The target is a bacterial toxin of the RelE/ParE family, from a type II toxin-antitoxin system. Its site is mostly helical, with adjoining strands and a loop, and mixes nonpolar side chains with serines and charged residues. The binder is a nanobody, numbered sequentially along its chain. All structures and binding effects described here are computed predictions, not measurements.

Target sequence: MSYKIVTSANFKRKAKPLIKKYPSIKSELAVLGKEIAENPTQGTSLGQNCYKIRLAIRSKSTGKSGGARVITYVVTADEQVVLLTIYDKKNKANPESGELDQLLNDL

Starting nanobody: QLQLVESGGGLVQAGGSLRLSCTASGSTGDMGWFRQGPGKEREFVAYIDGVGSSTWYADSVKGRFTISRDNAKNTLYLQMNSLKSEDTAVYYCAATPPDADIFAFVWGKGTRVTVSS

Predicted structure:
């Protein structure tokens, strides 16, 4: 069974600058999308059917710790996973207090 | 619906070369090659953007593999030189429709490459 992957407006907005800085994120997102479609509940549970997934950035040329976090929301009834946001892990480990609720309300 | 058909796989000796092709049923945006070796997860190999001006490669294939595309023929290529046994895998073509969401990748069925030592 394969879940449909959709992106939120916030995800698209946050992904643009990361993709510009690290174009290889596109290829990493392609693989992640296929993996999530087959296993929609992967990653660390954040509650509310949301998960945090690590995304490696293998071509990061700066020598800094390479990685982003993708936050997902699984809608079992519709068999879809919504990508809520993406961020560079160097800035935070988890979404800020209240951020998850806001991301879900903005859908 | 966009469809992708890979070809060019086969058995080749280490040090040899192969050229893979992927023909799309219509226009595409970004395209890439991915592979899945025995007992491994699918991994990135090479990627090319929709206009063909930007490319990037996995470290394991840099200098040996070259991705290119011919948009007039809706065809993606992967020239593989200096092949090693660790390159043995099923190679998959992936593409987006033009101007599509970054998760609108369509995948081909794959073509097998076996590198004998």
């Amino acid at each position: 069974m394969s879940y449909k992957i959709v992106t939120s407006a916030n995800f698209k907005r946050k992904a643009k600058p990361l993709i510009k800085k690290y174009p290889s994120i596109k290829s990493e997102l392609a693989v992640l999308g296929k993996e999530i479609a087959e296993n929609p509940t992967q990653g660390t549970s954040l509650g509310q059917n949301c998960y945090k997934i690590r995304l490696a950035i293998r071509s990061k040329s700066t020598g800094k710790s390479g990685g982003a976090r993708v936050i997902t929301y699984v809608v079992t009834a519709d068999e879809q996973v919504v990508l809520l946001t993406i961020y560079d892990k160097k800035n935070k480990a988890n979404p800020e207090s209240g951020e998850l609720d806001q991301l879900l309300n903005d859908l | 619906q966009l469809q992708l058909v890979e070809s060019g796989g086969g058995l080749v000796q280490a040090g040899g070369s192969l050229r893979l092709s992927c023909t799309a049923s219509g226009s595409t945006g970004d395209m890439g090659w991915f592979r899945q070796g025995p007992g491994k997860e699918r991994e990135f190999v090479a990627y090319i953007d929709g206009v063909g001006s930007s490319t990037w490669y996995a470290d394991s294939v840099k200098g040996r593999f070259t991705i290119s595309r011919d948009n007039a023929k809706n065809t993606l290529y992967l020239q593989m030189n200096s092949l090693k046994s660790e390159d043995t895998a099923v190679y998959y073509c992936a593409a987006t429709p033009p101007d599509a969401d970054i998760f609108a990748f369509v995948w081909g069925k794959g073509t097998r490459v076996t590198v004998s030592s």

The first mutant has isoleucine in place of the binder's Phe105, which rests on target Ala30. In this model, the replacement appears to leave the binder far worse at binding than the starting design. No reliable binding pose emerges, so the cause is uncertain, but a flat ring may cover the small alanine especially well.

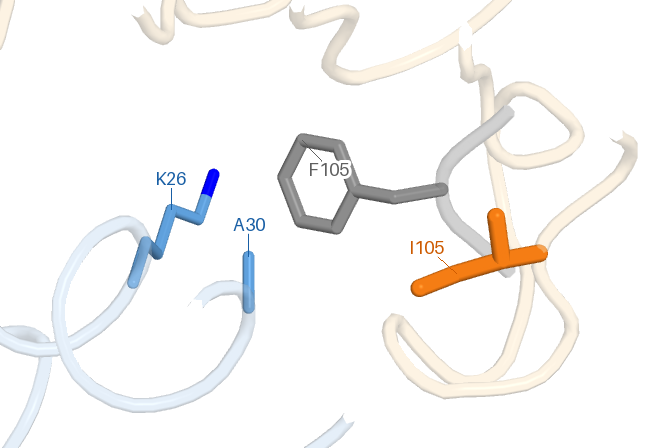
Isoleucine in place of Phe105 near target Lys26 and Ala30, with the old side chain gray, the new one orange and target residues blue. In every panel, a dashed line is a polar contact in that particular model; only those that persist from model to model count as bonds in the text.

Next comes asparagine in place of Asp30, which forms a salt bridge with target Lys26. My read of the prediction is probably a large loss in affinity. The mutant cannot be placed confidently on the target. Asparagine is nearly the same size but neutral, which suggests that the charge matters.

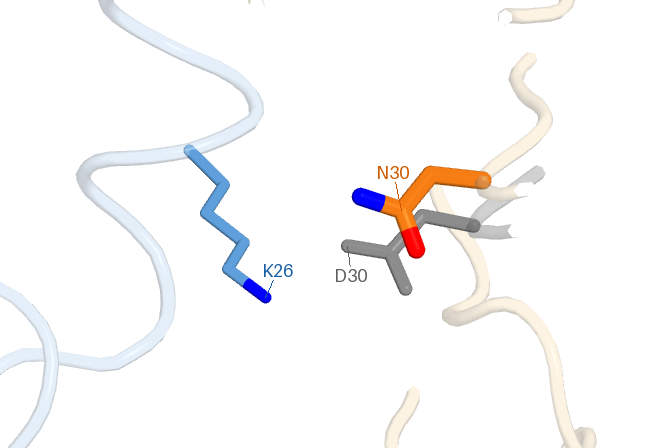
Asparagine in place of Asp30, beside target Lys26.

Histidine in place of Trp56 changes a residue that lies against target Pro23, Ser24 and Lys26 and hydrogen-bonds to Ser27. As long as it is included, the binder is expected to underperform the running best, still the starting design. Its pose is uncertain, but the smaller, more polar ring probably covers less of this helix.

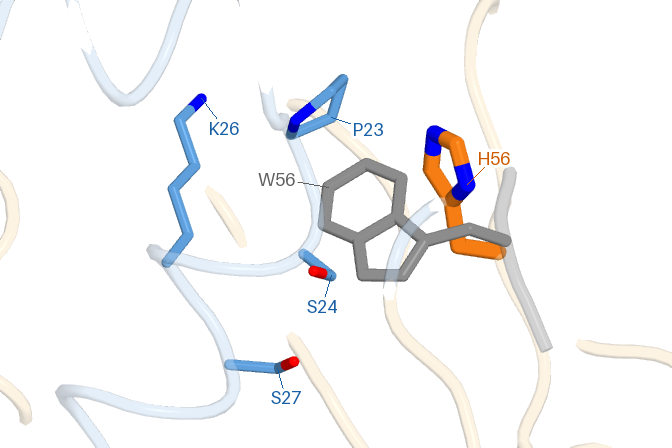
Histidine in place of Trp56, with target Pro23, Ser24, Lys26 and Ser27.

Serine in place of Trp56 alters the same contact with the target's Pro23 to Ser27 stretch. In this model, it appears to make binding far worse. No dependable pose results. Serine can still hydrogen-bond, so the missing ingredient is plausibly the broad indole surface.

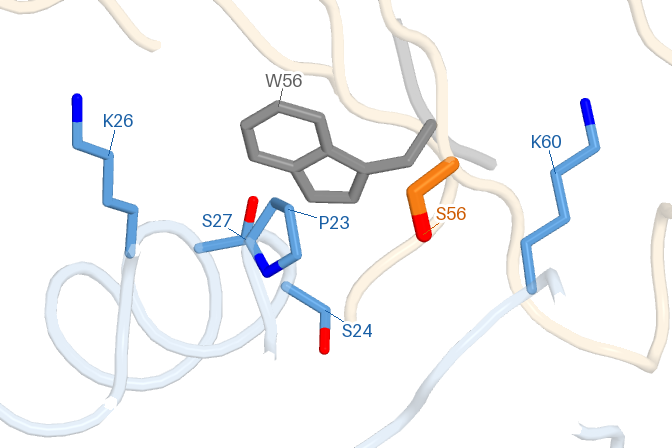
Serine in place of Trp56, with target Pro23, Ser24, Lys26, Ser27 and Lys60.

Another mutant puts alanine in place of Phe105, the ring over target Ala30. I read the prediction as a probable steep drop in affinity. The binding geometry is unresolved, though a methyl group seems unlikely to supply the packing of a ring.

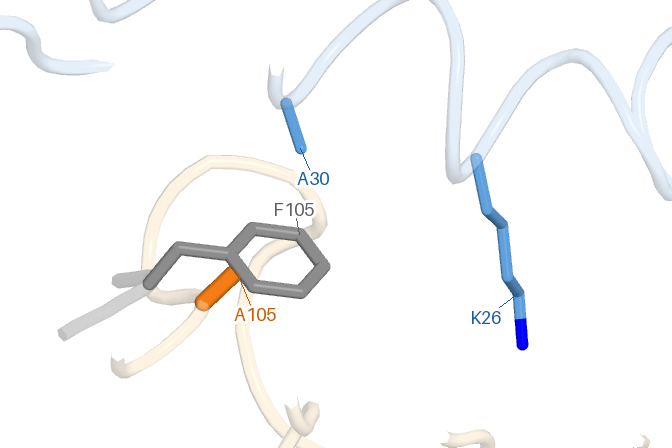
Alanine in place of Phe105, near target Lys26 and Ala30.

Leucine in place of Tyr47 exchanges a side chain that leans on target Lys26 and Ser27. With it included, the binder is predicted to fall short of the running best. There is no trustworthy pose to inspect, but a branched aliphatic chain may fit this surface less well than a planar ring.

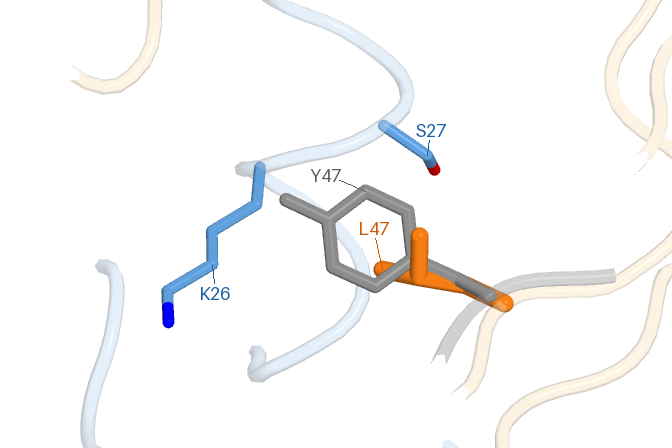
Leucine in place of Tyr47, beside target Lys26 and Ser27.

Valine in place of Phe103 changes the residue that touches target Thr7, Phe11 and Leu29. In this model, it appears to leave the binder better at binding the target. Valine sits along target Ile5, Val6 and Thr7, trading helix contacts for strand contacts, and its compact branched shape likely suits that strand. This mutant becomes the running best.

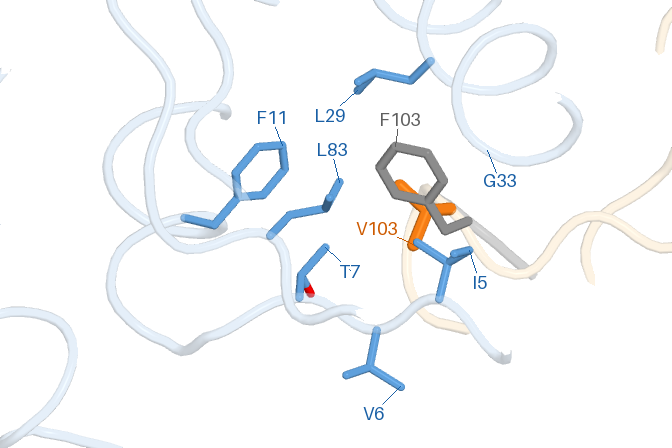
Valine in place of Phe103, among target Ile5, Val6, Thr7, Phe11 and Leu29.

Alanine in place of Val103 shortens the side chain lying along that strand. My read here is probably a loss in predicted affinity. Alanine only grazes target Thr7 and Leu83, and seems too small to fill the space. A contact gained between binder Arg42 and target Lys34 does not make up the difference.

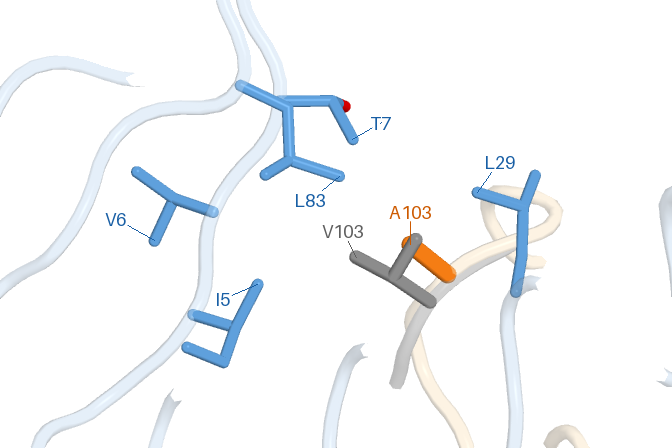
Alanine in place of Val103, among target Ile5, Val6, Thr7, Leu29 and Leu83.

Next is proline in place of Asp30, the salt-bridge partner of target Lys26. As long as it is present, the binder is expected to trail the running best by a wide margin. The model settles on no convincing pose. Proline removes the charge and may also distort the binder's loop.

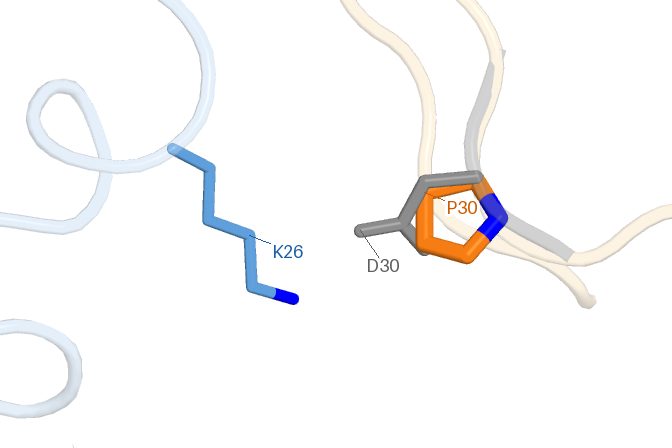
Proline in place of Asp30 near target Lys26, with the mutant laid onto the earlier design's pose.

Tyrosine in place of Trp56 swaps the ring that, in the running best, covers target Pro23, Ser24 and Lys26. In this model, binding appears far worse. Tyrosine hydrogen-bonds to the backbone of target Pro23 and touches Pro23, Ser24 and Ser27, while binder Arg42 meets target Lys34. Packing against Lys26 is gone, however, and the new hydrogen bond apparently cannot substitute for the indole's fit.

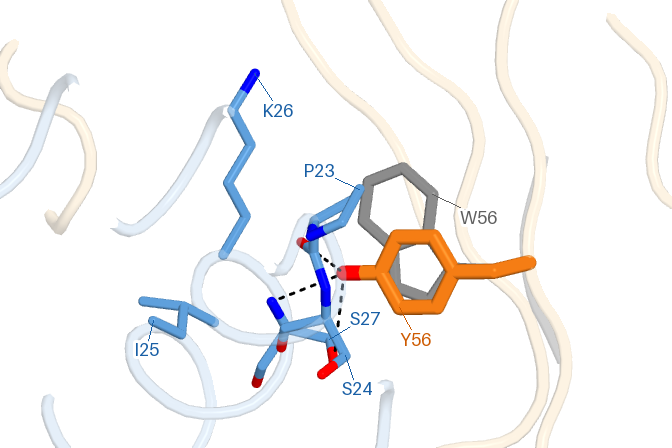
Tyrosine in place of Trp56, with target Pro23 through Ser27.

Isoleucine in place of Tyr47 revisits the contact with target Lys26 and Ser27. I take the prediction to mean probably a large loss in affinity. As with leucine, the pose is unreliable, and hydrophobicity alone seems insufficient at this position.

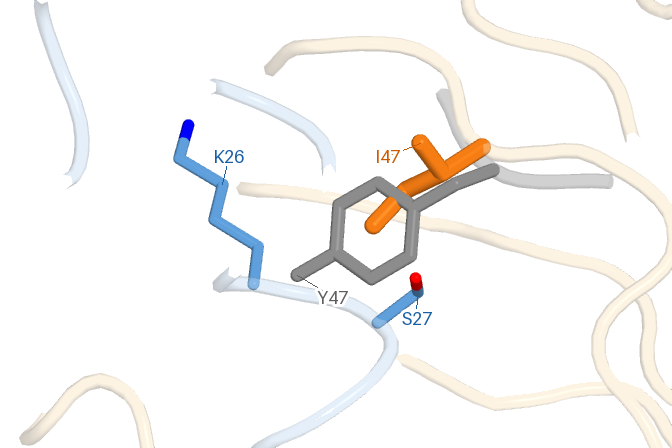
Isoleucine in place of Tyr47, beside target Lys26 and Ser27.

Isoleucine in place of Val103 adds one carbon to the residue against target Ile5, Val6 and Thr7. With it included, the binder is predicted to underperform the running best badly. Isoleucine keeps Ile5 and Thr7 and reaches target Leu29 and Leu83, but leaves Val6. Binder Asp101 also loses its hydrogen bond to the Thr7 backbone, suggesting that the loop shifts against the strand.

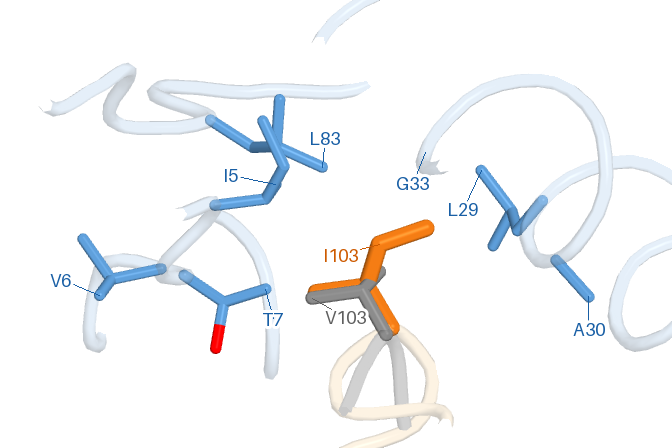
Isoleucine in place of Val103, among target Ile5, Val6, Thr7, Leu29 and Leu83.

Arginine in place of Thr96 changes a residue with no consistent target contact. In this model, it appears to improve binding. The arginine lies near target Lys26, a like charge, and binder Phe34 loses its contact with target Ser27, so the contacts do not explain the gain. Arg96 joins Val103 in the running best.

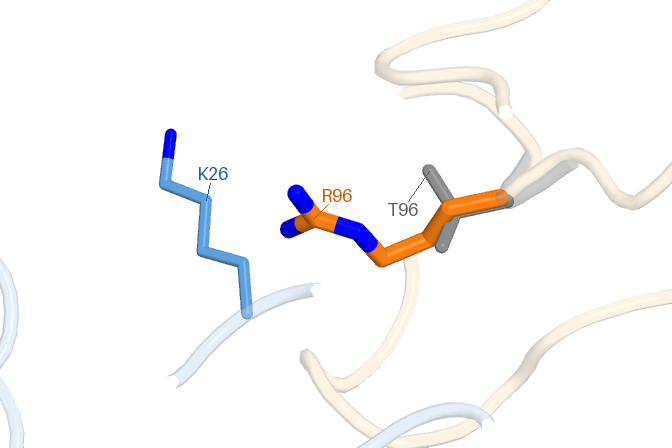
Arginine in place of Thr96, near target Lys26.

Leucine in place of Val103 again alters the contact with target Ile5, Val6 and Thr7. My read is probably a large loss in computed affinity. Leucine touches target Ile5, Thr7, Leu29 and Leu83, as isoleucine does, and binder Arg96 is no longer near target Lys26. The longer side chain may prevent close seating at Val6.

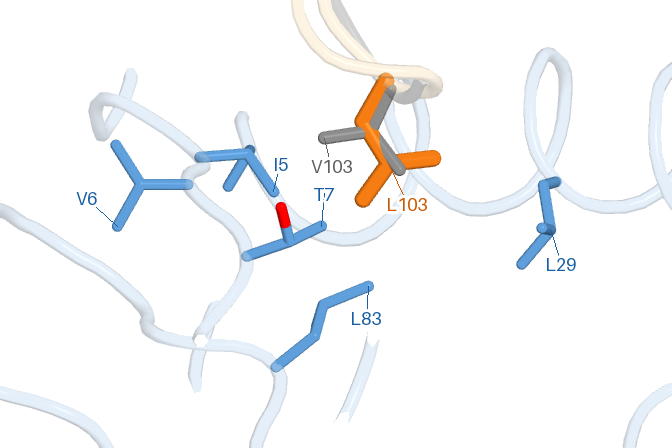
Leucine in place of Val103, among target Ile5, Val6, Thr7, Leu29 and Leu83.

Glutamate in place of Asp49 lengthens an acidic residue that makes no lasting contact with the target. As long as it is included, the binder is expected to outbind the running best. Glutamate lies against target Lys26 and forms a salt bridge with it, and binder Arg42 gains contact with target Lys34. The extra methylene probably brings the same charge within reach. Glu49 is carried forward with Arg96 and Val103.

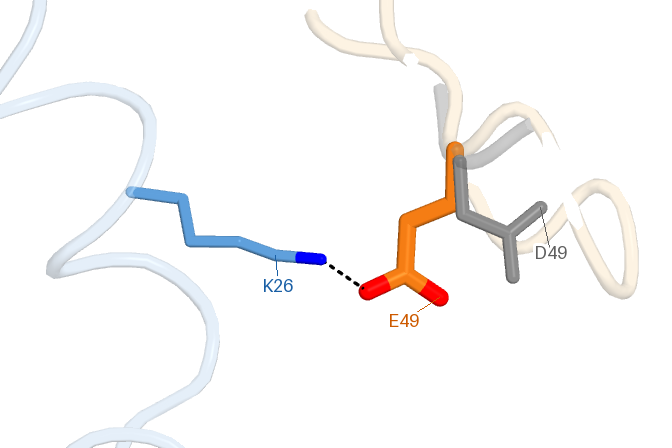
Glutamate in place of Asp49, beside target Lys26.

Phenylalanine in place of Val103 puts the starting residue back where valine touches target Ile5, Val6 and Thr7. In this model, it appears to leave the binder worse at binding. The ring meets target Ile5, Thr7 and Leu83 but misses Val6, and binder Asp101 loses both its packing against Thr7 and its salt bridge with target Lys12. Shape probably matters as well as size, since the smaller leucine and isoleucine cost more in their own comparisons.

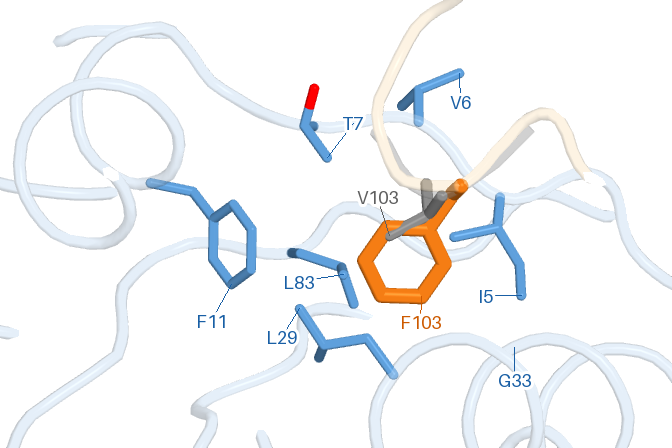
Phenylalanine in place of Val103, among target Ile5, Val6, Thr7, Phe11, Leu29 and Leu83.

Tyrosine in place of Asp30 changes one of the two acids now paired with target Lys26. I read the prediction as probably a large loss in affinity. No credible pose is found. Even with Glu49 present, the binder seems to need this charge, though tyrosine's bulk may also interfere.

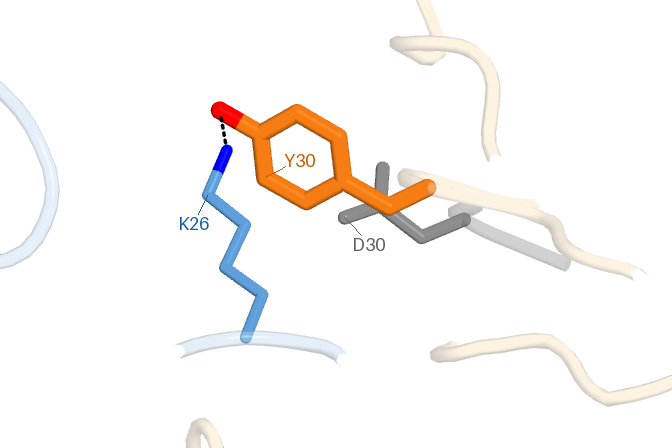
Tyrosine in place of Asp30, beside target Lys26.

The best design overall has glutamate in place of Asp49, arginine in place of Thr96 and valine in place of Phe103. It is predicted to bind far better than the start, and its interface is modelled with confidence.

Final nanobody: QLQLVESGGGLVQAGGSLRLSCTASGSTGDMGWFRQGPGKEREFVAYIEGVGSSTWYADSVKGRFTISRDNAKNTLYLQMNSLKSEDTAVYYCAARPPDADIVAFVWGKGTRVTVSS

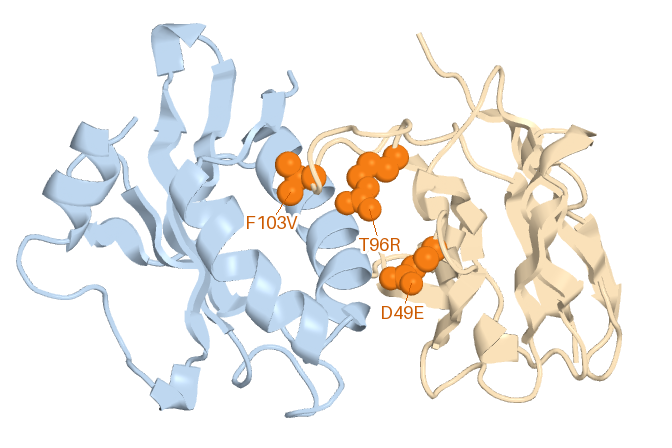
The whole final complex, with the target pale blue, the binder pale orange and the side chains that differ from the start as orange spheres.

The predictions favor a binder that surrounds target Lys26 with acids and aromatic rings. Binder Asp30 and Glu49 supply the salt bridges, while Tyr47 and Trp56 lie against the lysine and its helical neighbors. Further along that helix, binder Phe105 covers target Ala30. At the target's Ile5 to Thr7 strand, they favor valine at binder position 103, the only residue tried there that contacts Val6, with binder Asp101 engaging target Thr7 and Lys12 nearby. Binder Arg96 is also favored, for no evident structural reason.

They disfavor a neutral residue at binder position 30, aliphatic substitutes for the rings at 47 and 105, and smaller side chains at 56, even aromatic ones. At 103, both trimming and enlarging valine weaken predicted binding, and a single added carbon is enough for a large loss.